Engineer: What surface does this antibody Fv cover on the Rhodobacterales SPOR domain-containing protein?
Target sequence: PQTSSLDRPYIQIGIFSVEANANRTAQMMRDADLSPIVHEQSSSGRTFWRVVIGPAQTSAERNRMRETVRGLGFTDAYFVTN
Starting design: VH: DVQLQESGPSLVKPSQTLSLTCSVTGDSIIFNGSSWIRKFPGNRLEYMGYVDLDGDTSYNPSLKSRISITRDTSKNQYYLDLNSVTTEDTATYYCANVPLSYWGQGTLVTVSA VL: DIVLTQSPATLSVTPGNSVSLSCRASQSVSSDLHWYQQKSHESPRLLIKYASTRESGIPSRFRGRGRGTRFRLSINSVETEDFGMYFCQQSSSDLETFGGGTKLEIK

The two are predicted to dock like this:
């Protein structure tokens, strides 16, 4: 396996229209010893915040991270490039 | 709710580029990436690739030399270009949003002289 | 590539009876295994995500189980609208892959 070159090494937790909700979600990830990043982005004139965790180094690590996130209630989390 | 619709030519000649458009409408999915999947005659499904909101891609290695997936965020459209097609590229092409909960209706593309 | 092997290839059943479909992965996919139904001339329809979670609107007669390399989809009391193709799909690796399908047909 390409342990250091996953194409999608991050897991997206959620997309939020309110920054405070993204920051609260990021704190939940930190409390679970995950490495959250909050991206402020715009698309079609709308500002949103994406919360992702990572990067993972291996598929096994990425799967474990997703299992943790699903256990916290984020059942739609999926793998993303950044 | 989200709706996806593929469009493009249904017939492409060998050696040419197959070009398809996925138009996405709906409440909230414009923030998610998009994938292309194709179904060959005989019911085999093949994941072709993915593009995220920032335009970064992840391609099936078997297609990497010939495939390009791009997007236009102002139009909520995603594009598939597959270069140098052969008759083996005849398939029904689907776009889907991630996770693969929403699929377009699919468009049959036949590659024939 | 992670290979998904579905069995049986074809399953004939009388409506009202229950069936179980198998999907086996060549390596662990944890719980990143999803099930789809596809009827003739239609798009695939997501039934079960992450091994056991039913997608919204999917009848409770569909149940998924499994983890690692062995997964099953059960359909209790098959109804006439359930006939068609069933595919498993893994999203554990960057290259997502599908199984070859099981055709569920009327006996």
């Amino acid at each position: 396996p390409q342990t250091s070159s996953l194409d999608r090494p991050y897991i997206q937790i959620g997309i939020f229209s309110v920054e405070a909700n993204a920051n609260r979600t990021a704190q939940m990830m930190r409390d679970a010893d995950l490495s959250p990043i909050v991206h402020e982005q715009s698309s079609s004139g709308r500002t949103f915040w994406r919360v992702v965790i990572g990067p993972a180094q291996t598929s096994a690590e990425r799967n474990r991270m997703r299992e943790t996130v699903r256990g916290l209630g984020f059942t739609d989390a999926y793998f993303v490039t950044n | 709710d989200v709706q996806l619709q593929e469009s493009g030519p249904s017939l492409v000649k060998p050696s040419q580029t197959l070009s398809l458009t996925c138009s996405v409408t709906g409440d909230s999915i414009i923030f998610n990436g998009s994938s292309w999947i194709r179904k060959f005659p005989g019911n085999r499904l093949e994941y072709m690739g993915y593009v995220d909101l920032d335009g970064d891609t992840s391609y099936n290695p078997s297609l990497k030399s010939r495939i390009s997936i791009t997007r236009d965020t102002s139009k909520n459209q995603y594009y598939l270009d597959l270069n140098s097609v052969t008759t083996e590229d005849t398939a029904t092409y689907y776009c889907a949003n991630v996770p693969l909960s929403y699929w377009g209706q699919g468009t049959l593309v036949t590659v024939s002289a | 590539d992670i290979v998904l092997t579905q069995s049986p290839a074809t399953l004939s059943v009388t409506p009202g009876n229950s069936v179980s479909l198998s999907c086996r992965a060549s390596q662990s996919v944890s719980s990143d295994l999803h099930w789809y139904q596809q009827k003739s001339h239609e798009s695939p329809r997501l039934l079960i995500k992450y091994a056991s979670t039913r997608e919204s609107g999917i009848p409770s007669r569909f149940r998924g189980r499994g983890r690692g390399t062995r997964f099953r989809l059960s359909i209790n009391s098959v109804e006439t609208e359930d006939f068609g193709m069933y595919f498993c799909q893994q999203s554990s690796s960057d290259l997502e892959t599908f199984g070859g399908g099981t055709k569920l047909e009327i006996k």

Analyst: VH lies across strands and neighboring loops, while VL covers an arginine-rich helix and shares an N-terminal loop with VH. All structures and binding effects here are computed predictions, not laboratory measurements. Numbering is sequential along each chain.

Engineer: The first candidate changes D to Y at VL position 94, in CDR-L3. The aspartate hydrogen-bonds to the backbone of target D7 and R8 and forms a salt bridge with R62.

Analyst: That is predicted to diminish binding, so the starting design remains the parent. No reliable pose emerges, but a bulky, neutral ring probably cannot replace that carboxylate network.

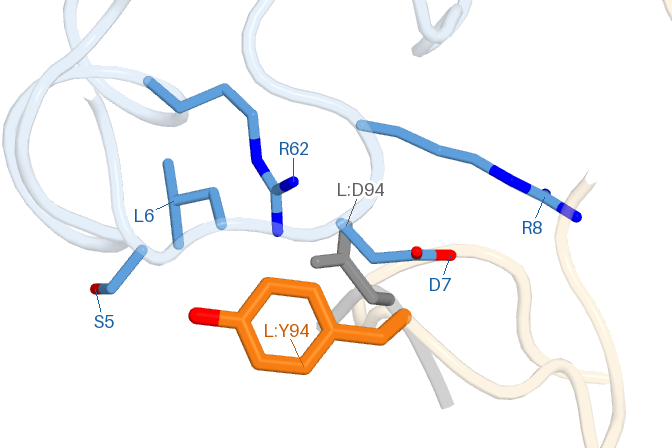
VL D to Y at position 94 near target D7, R8 and R62, with the old side chain gray, the new orange and the target blue. Here and below, any dashes link polar atoms that lie close in one sampled model; a bond that most other predictions lack is treated as absent in the text.

Engineer: What about Y to D at VH position 50 with S to D at VL position 91? The CDR-H2 tyrosine rests against target R8 and T81; the CDR-L3 serine only grazes F79.

Analyst: Together they are predicted to boost binding, and both enter the parent. VH D50 forms a salt bridge with target R8, and VL D91 with R66. Charge pairing plausibly helps, though neither change is tested alone.

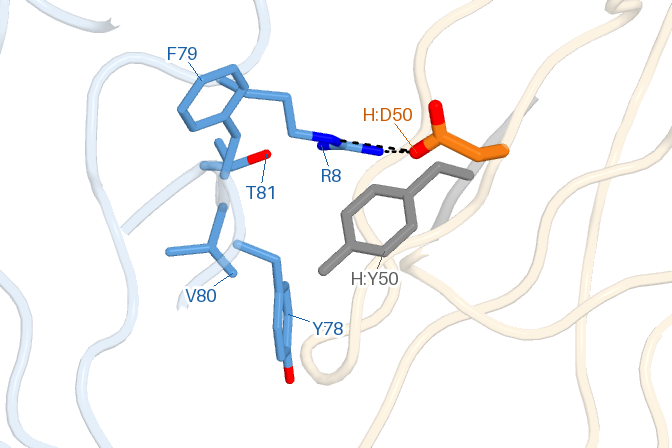
VH Y to D at position 50, near target R8, F79 and T81.

Engineer: And L to A at VH position 53, where the CDR-H2 leucine leans on target R50?

Analyst: It is predicted to diminish binding sharply, and the leucine stays. The placement becomes uncertain; alanine may be too short to cover the arginine's hydrocarbon stem.

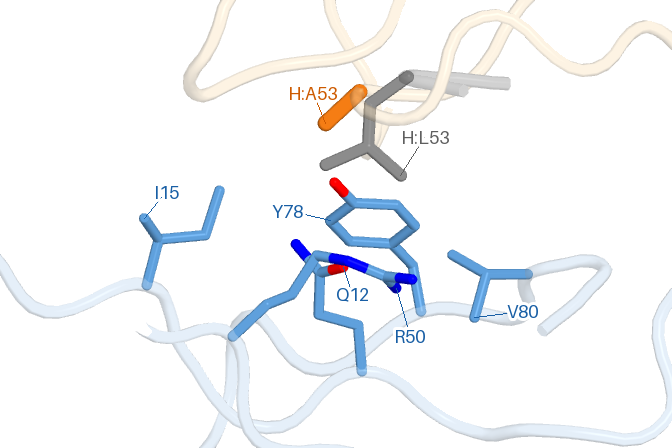
VH L to A at position 53, near target I15 and R50.

Engineer: Suppose that leucine changes instead, L to V at VH position 53, alongside Y to K at VL position 50? The CDR-L2 tyrosine lies against target R66 and R70, hydrogen-bonding to R66.

Analyst: This pair is also predicted to diminish binding greatly and is dropped. Without a dependable pose, I can only infer that valine lacks reach, lysine repels the arginines, or both.

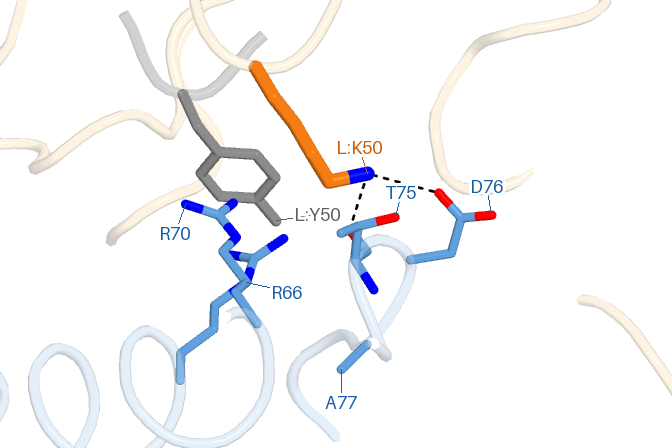
VL Y to K at position 50, near target R66 and R70.

Engineer: How does S to R at VH position 28 fare? This CDR-H1 serine just brushes target R46.

Analyst: The change is predicted to diminish binding severely, so serine remains. No trustworthy arrangement appears, perhaps because a large positive side chain is unwelcome beside R46.

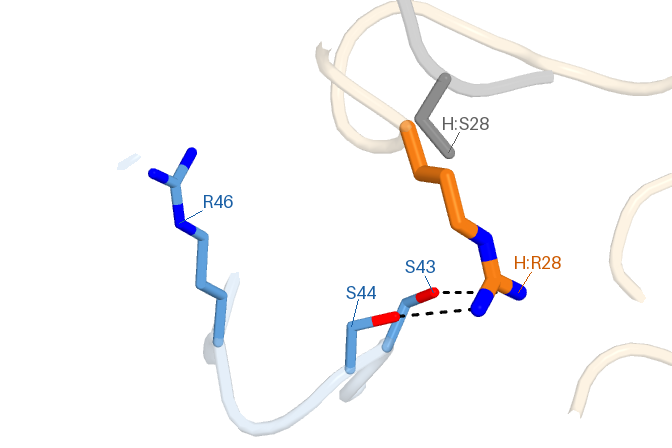
VH S to R at position 28, near target S43, S44 and R46.

Engineer: Next is D to E at VH position 52, in CDR-H2. The aspartate pairs with target R8 and hydrogen-bonds to T81.

Analyst: It is predicted to diminish binding, and the parent stands. Glutamate keeps T81 and touches V80 but loses R8, while VH I30 and F31 shed contacts. The extra length may shift the neighboring loops.

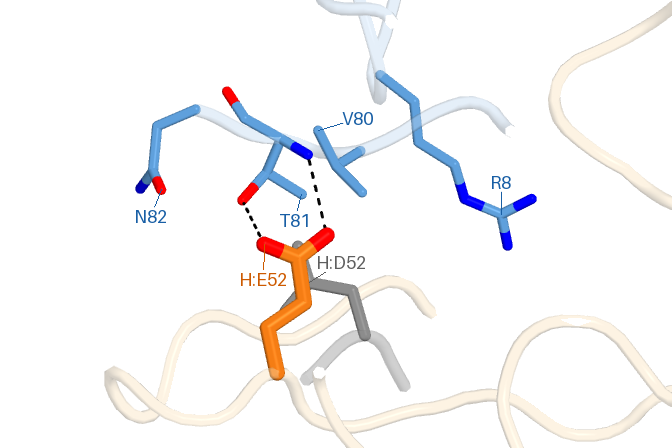
VH D to E at position 52, near target R8, V80 and T81.

Engineer: What of D to E at VL position 32, in CDR-L1, where aspartate forms a salt bridge with target R66?

Analyst: Here the change is predicted to boost binding and is carried forward. Glutamate keeps R66, adds a salt bridge with R70 and rests against N63. Its extra methylene probably lets it span neighboring helical turns.

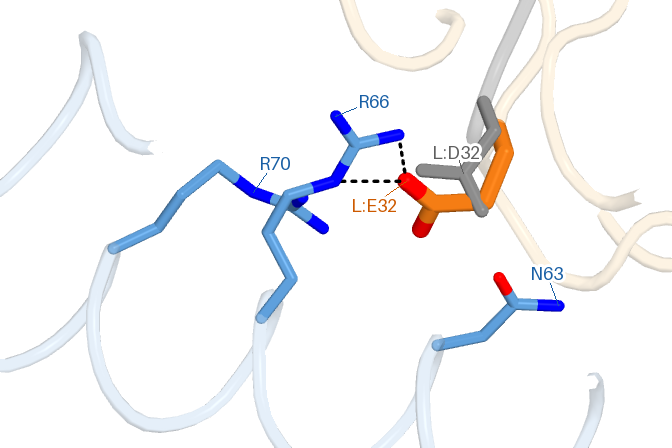
VL D to E at position 32, near target N63, R66 and R70.

Engineer: Consider F to L at VH position 31 with D to Y at VL position 91. The CDR-H1 phenylalanine contacts target I15, R46 and F48; the aspartate pairs with R66.

Analyst: The combination is predicted to diminish binding markedly, and neither change is kept. The pose is unresolved. Lost aromatic packing or crowding by tyrosine could be responsible, and the two cannot be separated.

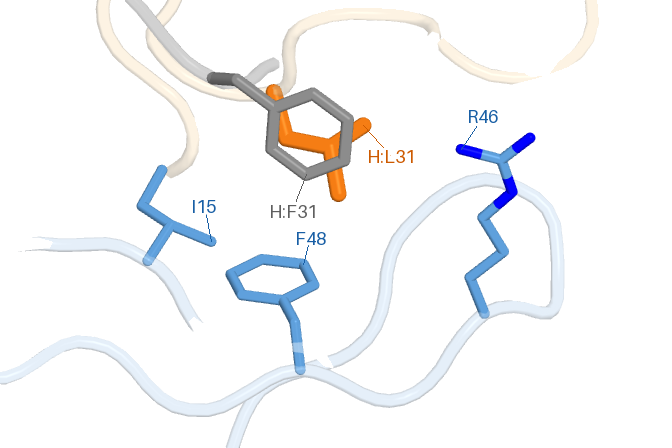
VH F to L at position 31, near target I15, R46 and F48.

Engineer: And Y to E at VL position 50, the tyrosine lying against target R66 and R70?

Analyst: Glutamate is predicted to diminish binding, so tyrosine stays. It forms salt bridges with both arginines, but VL E32 loses its bridge to R70. The acids may compete, whereas an aromatic face can cover arginines without doing so.

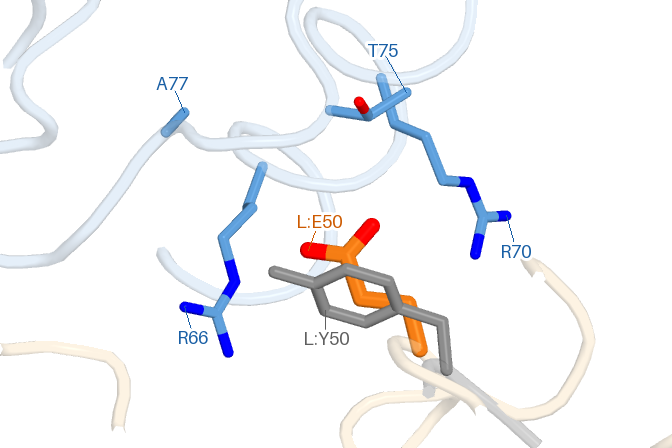
VL Y to E at position 50, near target R66 and R70.

Engineer: What happens with P to L at VH position 99? This CDR-H3 proline touches target Y78.

Analyst: Leucine is predicted to boost binding and joins the parent. It retains Y78 and also reaches D76, likely burying more surface.

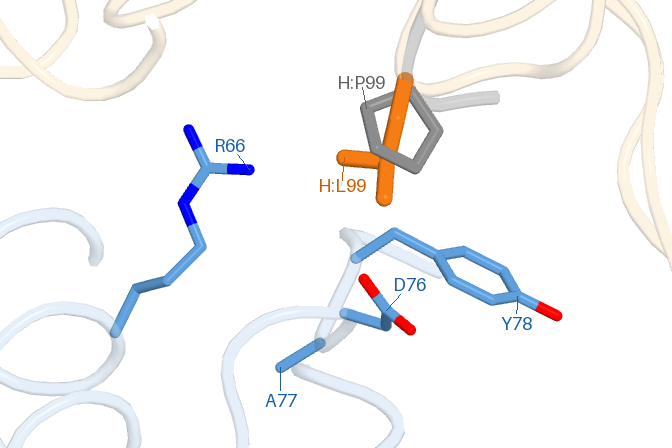
VH P to L at position 99, near target D76 and Y78.

Engineer: Take S to Y at VH position 58, in CDR-H2, where serine hydrogen-bonds to target D7.

Analyst: This change is predicted to boost binding, and it is retained. Tyrosine gives up the hydrogen bond but lies against both D7 and R8. VL D94 regains a backbone hydrogen bond to R8, while VH D52 loses its R8 salt bridge. Broader coverage of the loop apparently outweighs the losses.

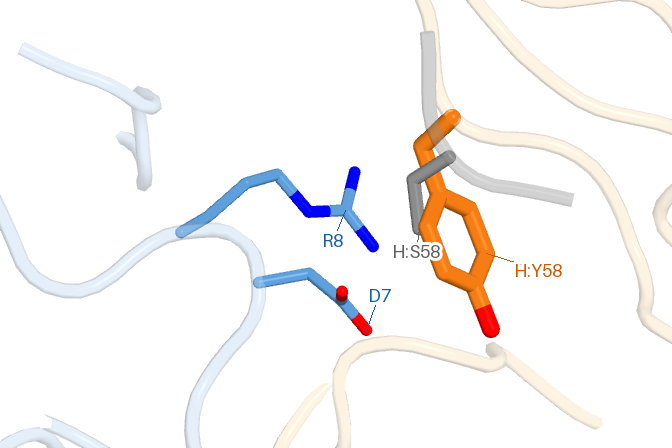
VH S to Y at position 58, near target D7 and R8.

Engineer: How about D to V at VL position 91, which still pairs with target R66?

Analyst: It is predicted to leave binding about the same, so the parent keeps aspartate. Valine hydrogen-bonds to R66 through its backbone. The salt bridge seems dispensable, perhaps because VL E32 already engages that arginine.

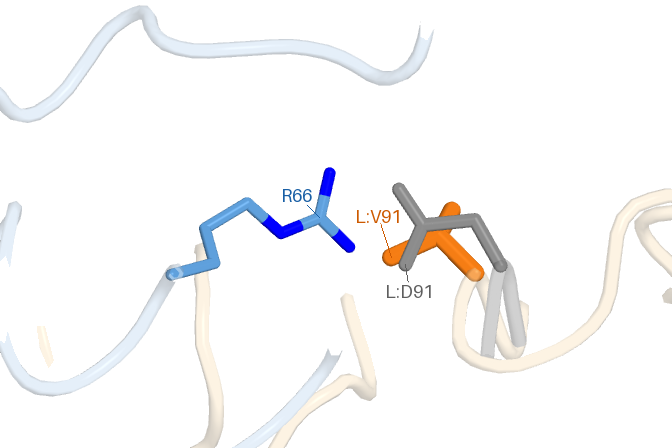
VL D to V at position 91, near target R66.

Engineer: And S to L at VL position 30? This CDR-L1 serine hydrogen-bonds to target N63.

Analyst: That substitution is predicted to diminish binding and is set aside. Leucine still touches N63 but loses the hydrogen bond, and VL S31 loses its bond to R70. A small polar residue probably fits better.

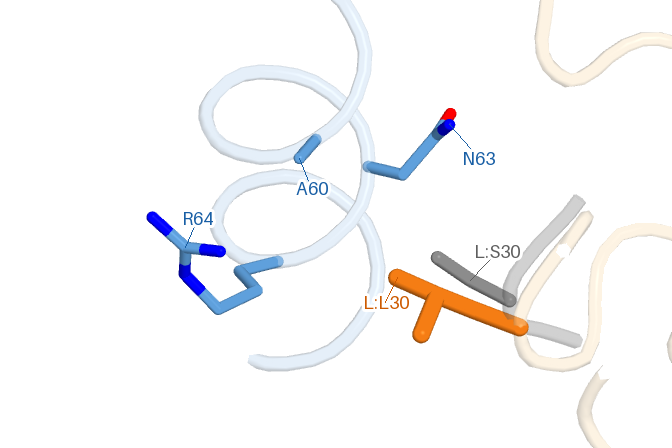
VL S to L at position 30, near target A60, N63 and R64.

Engineer: What about I to S at VH position 30 with D to Y at VL position 94? The CDR-H1 isoleucine contacts target S43 and R46; the aspartate grips the D7 and R8 backbone and pairs with R8 and R62.

Analyst: Jointly they are predicted to diminish binding steeply, leaving the parent unchanged. No credible pose results. The tyrosine is suspect from its earlier solo appearance, though losing isoleucine's packing may contribute.

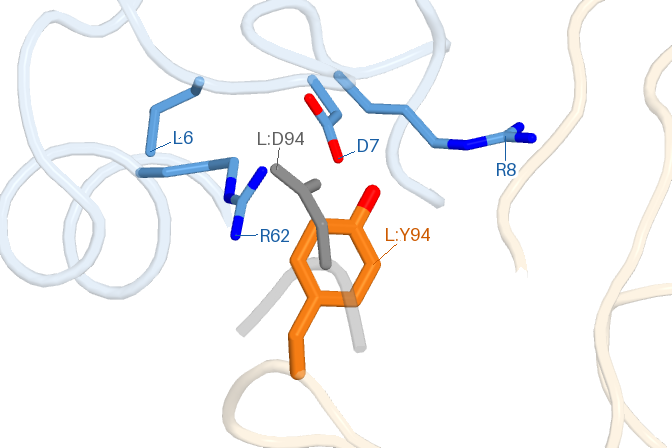
VL D to Y at position 94, near target D7, R8 and R62.

Engineer: Then S to F at VL position 92, in CDR-L3? Serine hydrogen-bonds to target N63 and, through its backbone, to R62.

Analyst: Phenylalanine is predicted to diminish binding and is not adopted. It keeps the backbone bond and touches S59, A60 and N63, but the N63 hydrogen bond disappears and VL E32 sits near the like-charged target E67. Added packing seemingly fails to compensate.

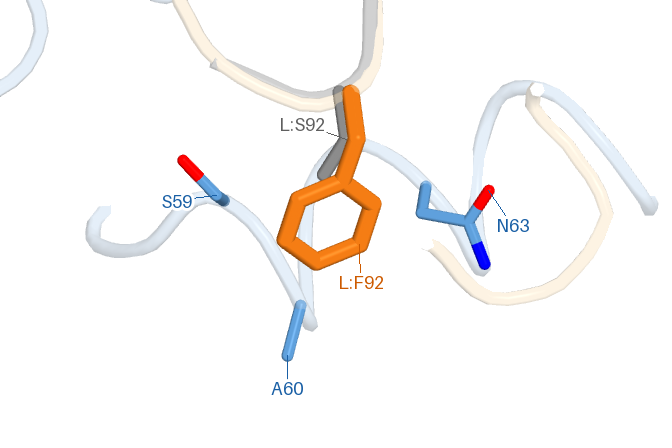
VL S to F at position 92, near target S59, A60 and N63.

Engineer: Which design comes out best overall?

Analyst: The one carrying VH D50, Y58 and L99 with VL E32 and D91. Together these are predicted to boost binding greatly over the start, with a confidently modelled interface.
Final design: VH: DVQLQESGPSLVKPSQTLSLTCSVTGDSIIFNGSSWIRKFPGNRLEYMGDVDLDGDTYYNPSLKSRISITRDTSKNQYYLDLNSVTTEDTATYYCANVLLSYWGQGTLVTVSA VL: DIVLTQSPATLSVTPGNSVSLSCRASQSVSSELHWYQQKSHESPRLLIKYASTRESGIPSRFRGRGRGTRFRLSINSVETEDFGMYFCQQDSSDLETFGGGTKLEIK

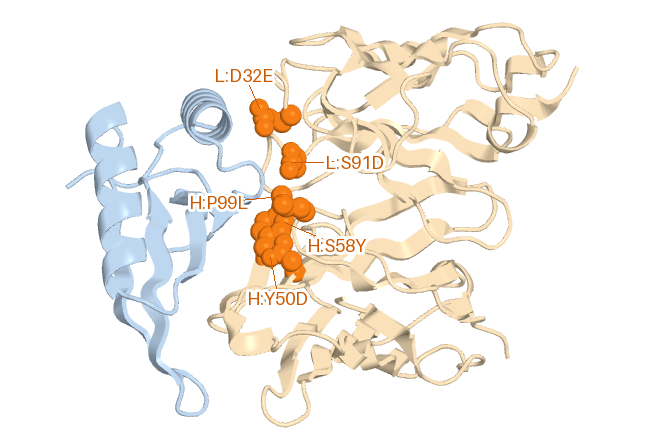
The whole final complex, with the target pale blue, the binder pale orange and side chains that differ from the start as orange spheres.

Engineer: So what does this target want from a binder?

Analyst: The predictions favor well-placed acids against its arginines: VH D50 at R8, VL D94 at R8 and R62, and the longer VL E32 at R66 and R70. VH 52 prefers the shorter aspartate, while VL 91 tolerates valine.

They favor aromatic cover from VH Y58 on the N-terminal loop and VL Y50 on the helix, plus leucines at VH 53 and 99, against target I15 and R50, and D76 and Y78, respectively. VH I30 and F31 also pack against the target, though their individual importance is unresolved.

They disfavor shrinking VH 53, putting arginine at VH 28, adding an acid at VL 50, or replacing VL S30 and S92, both hydrogen-bonded to target N63, with bulky hydrophobic side chains.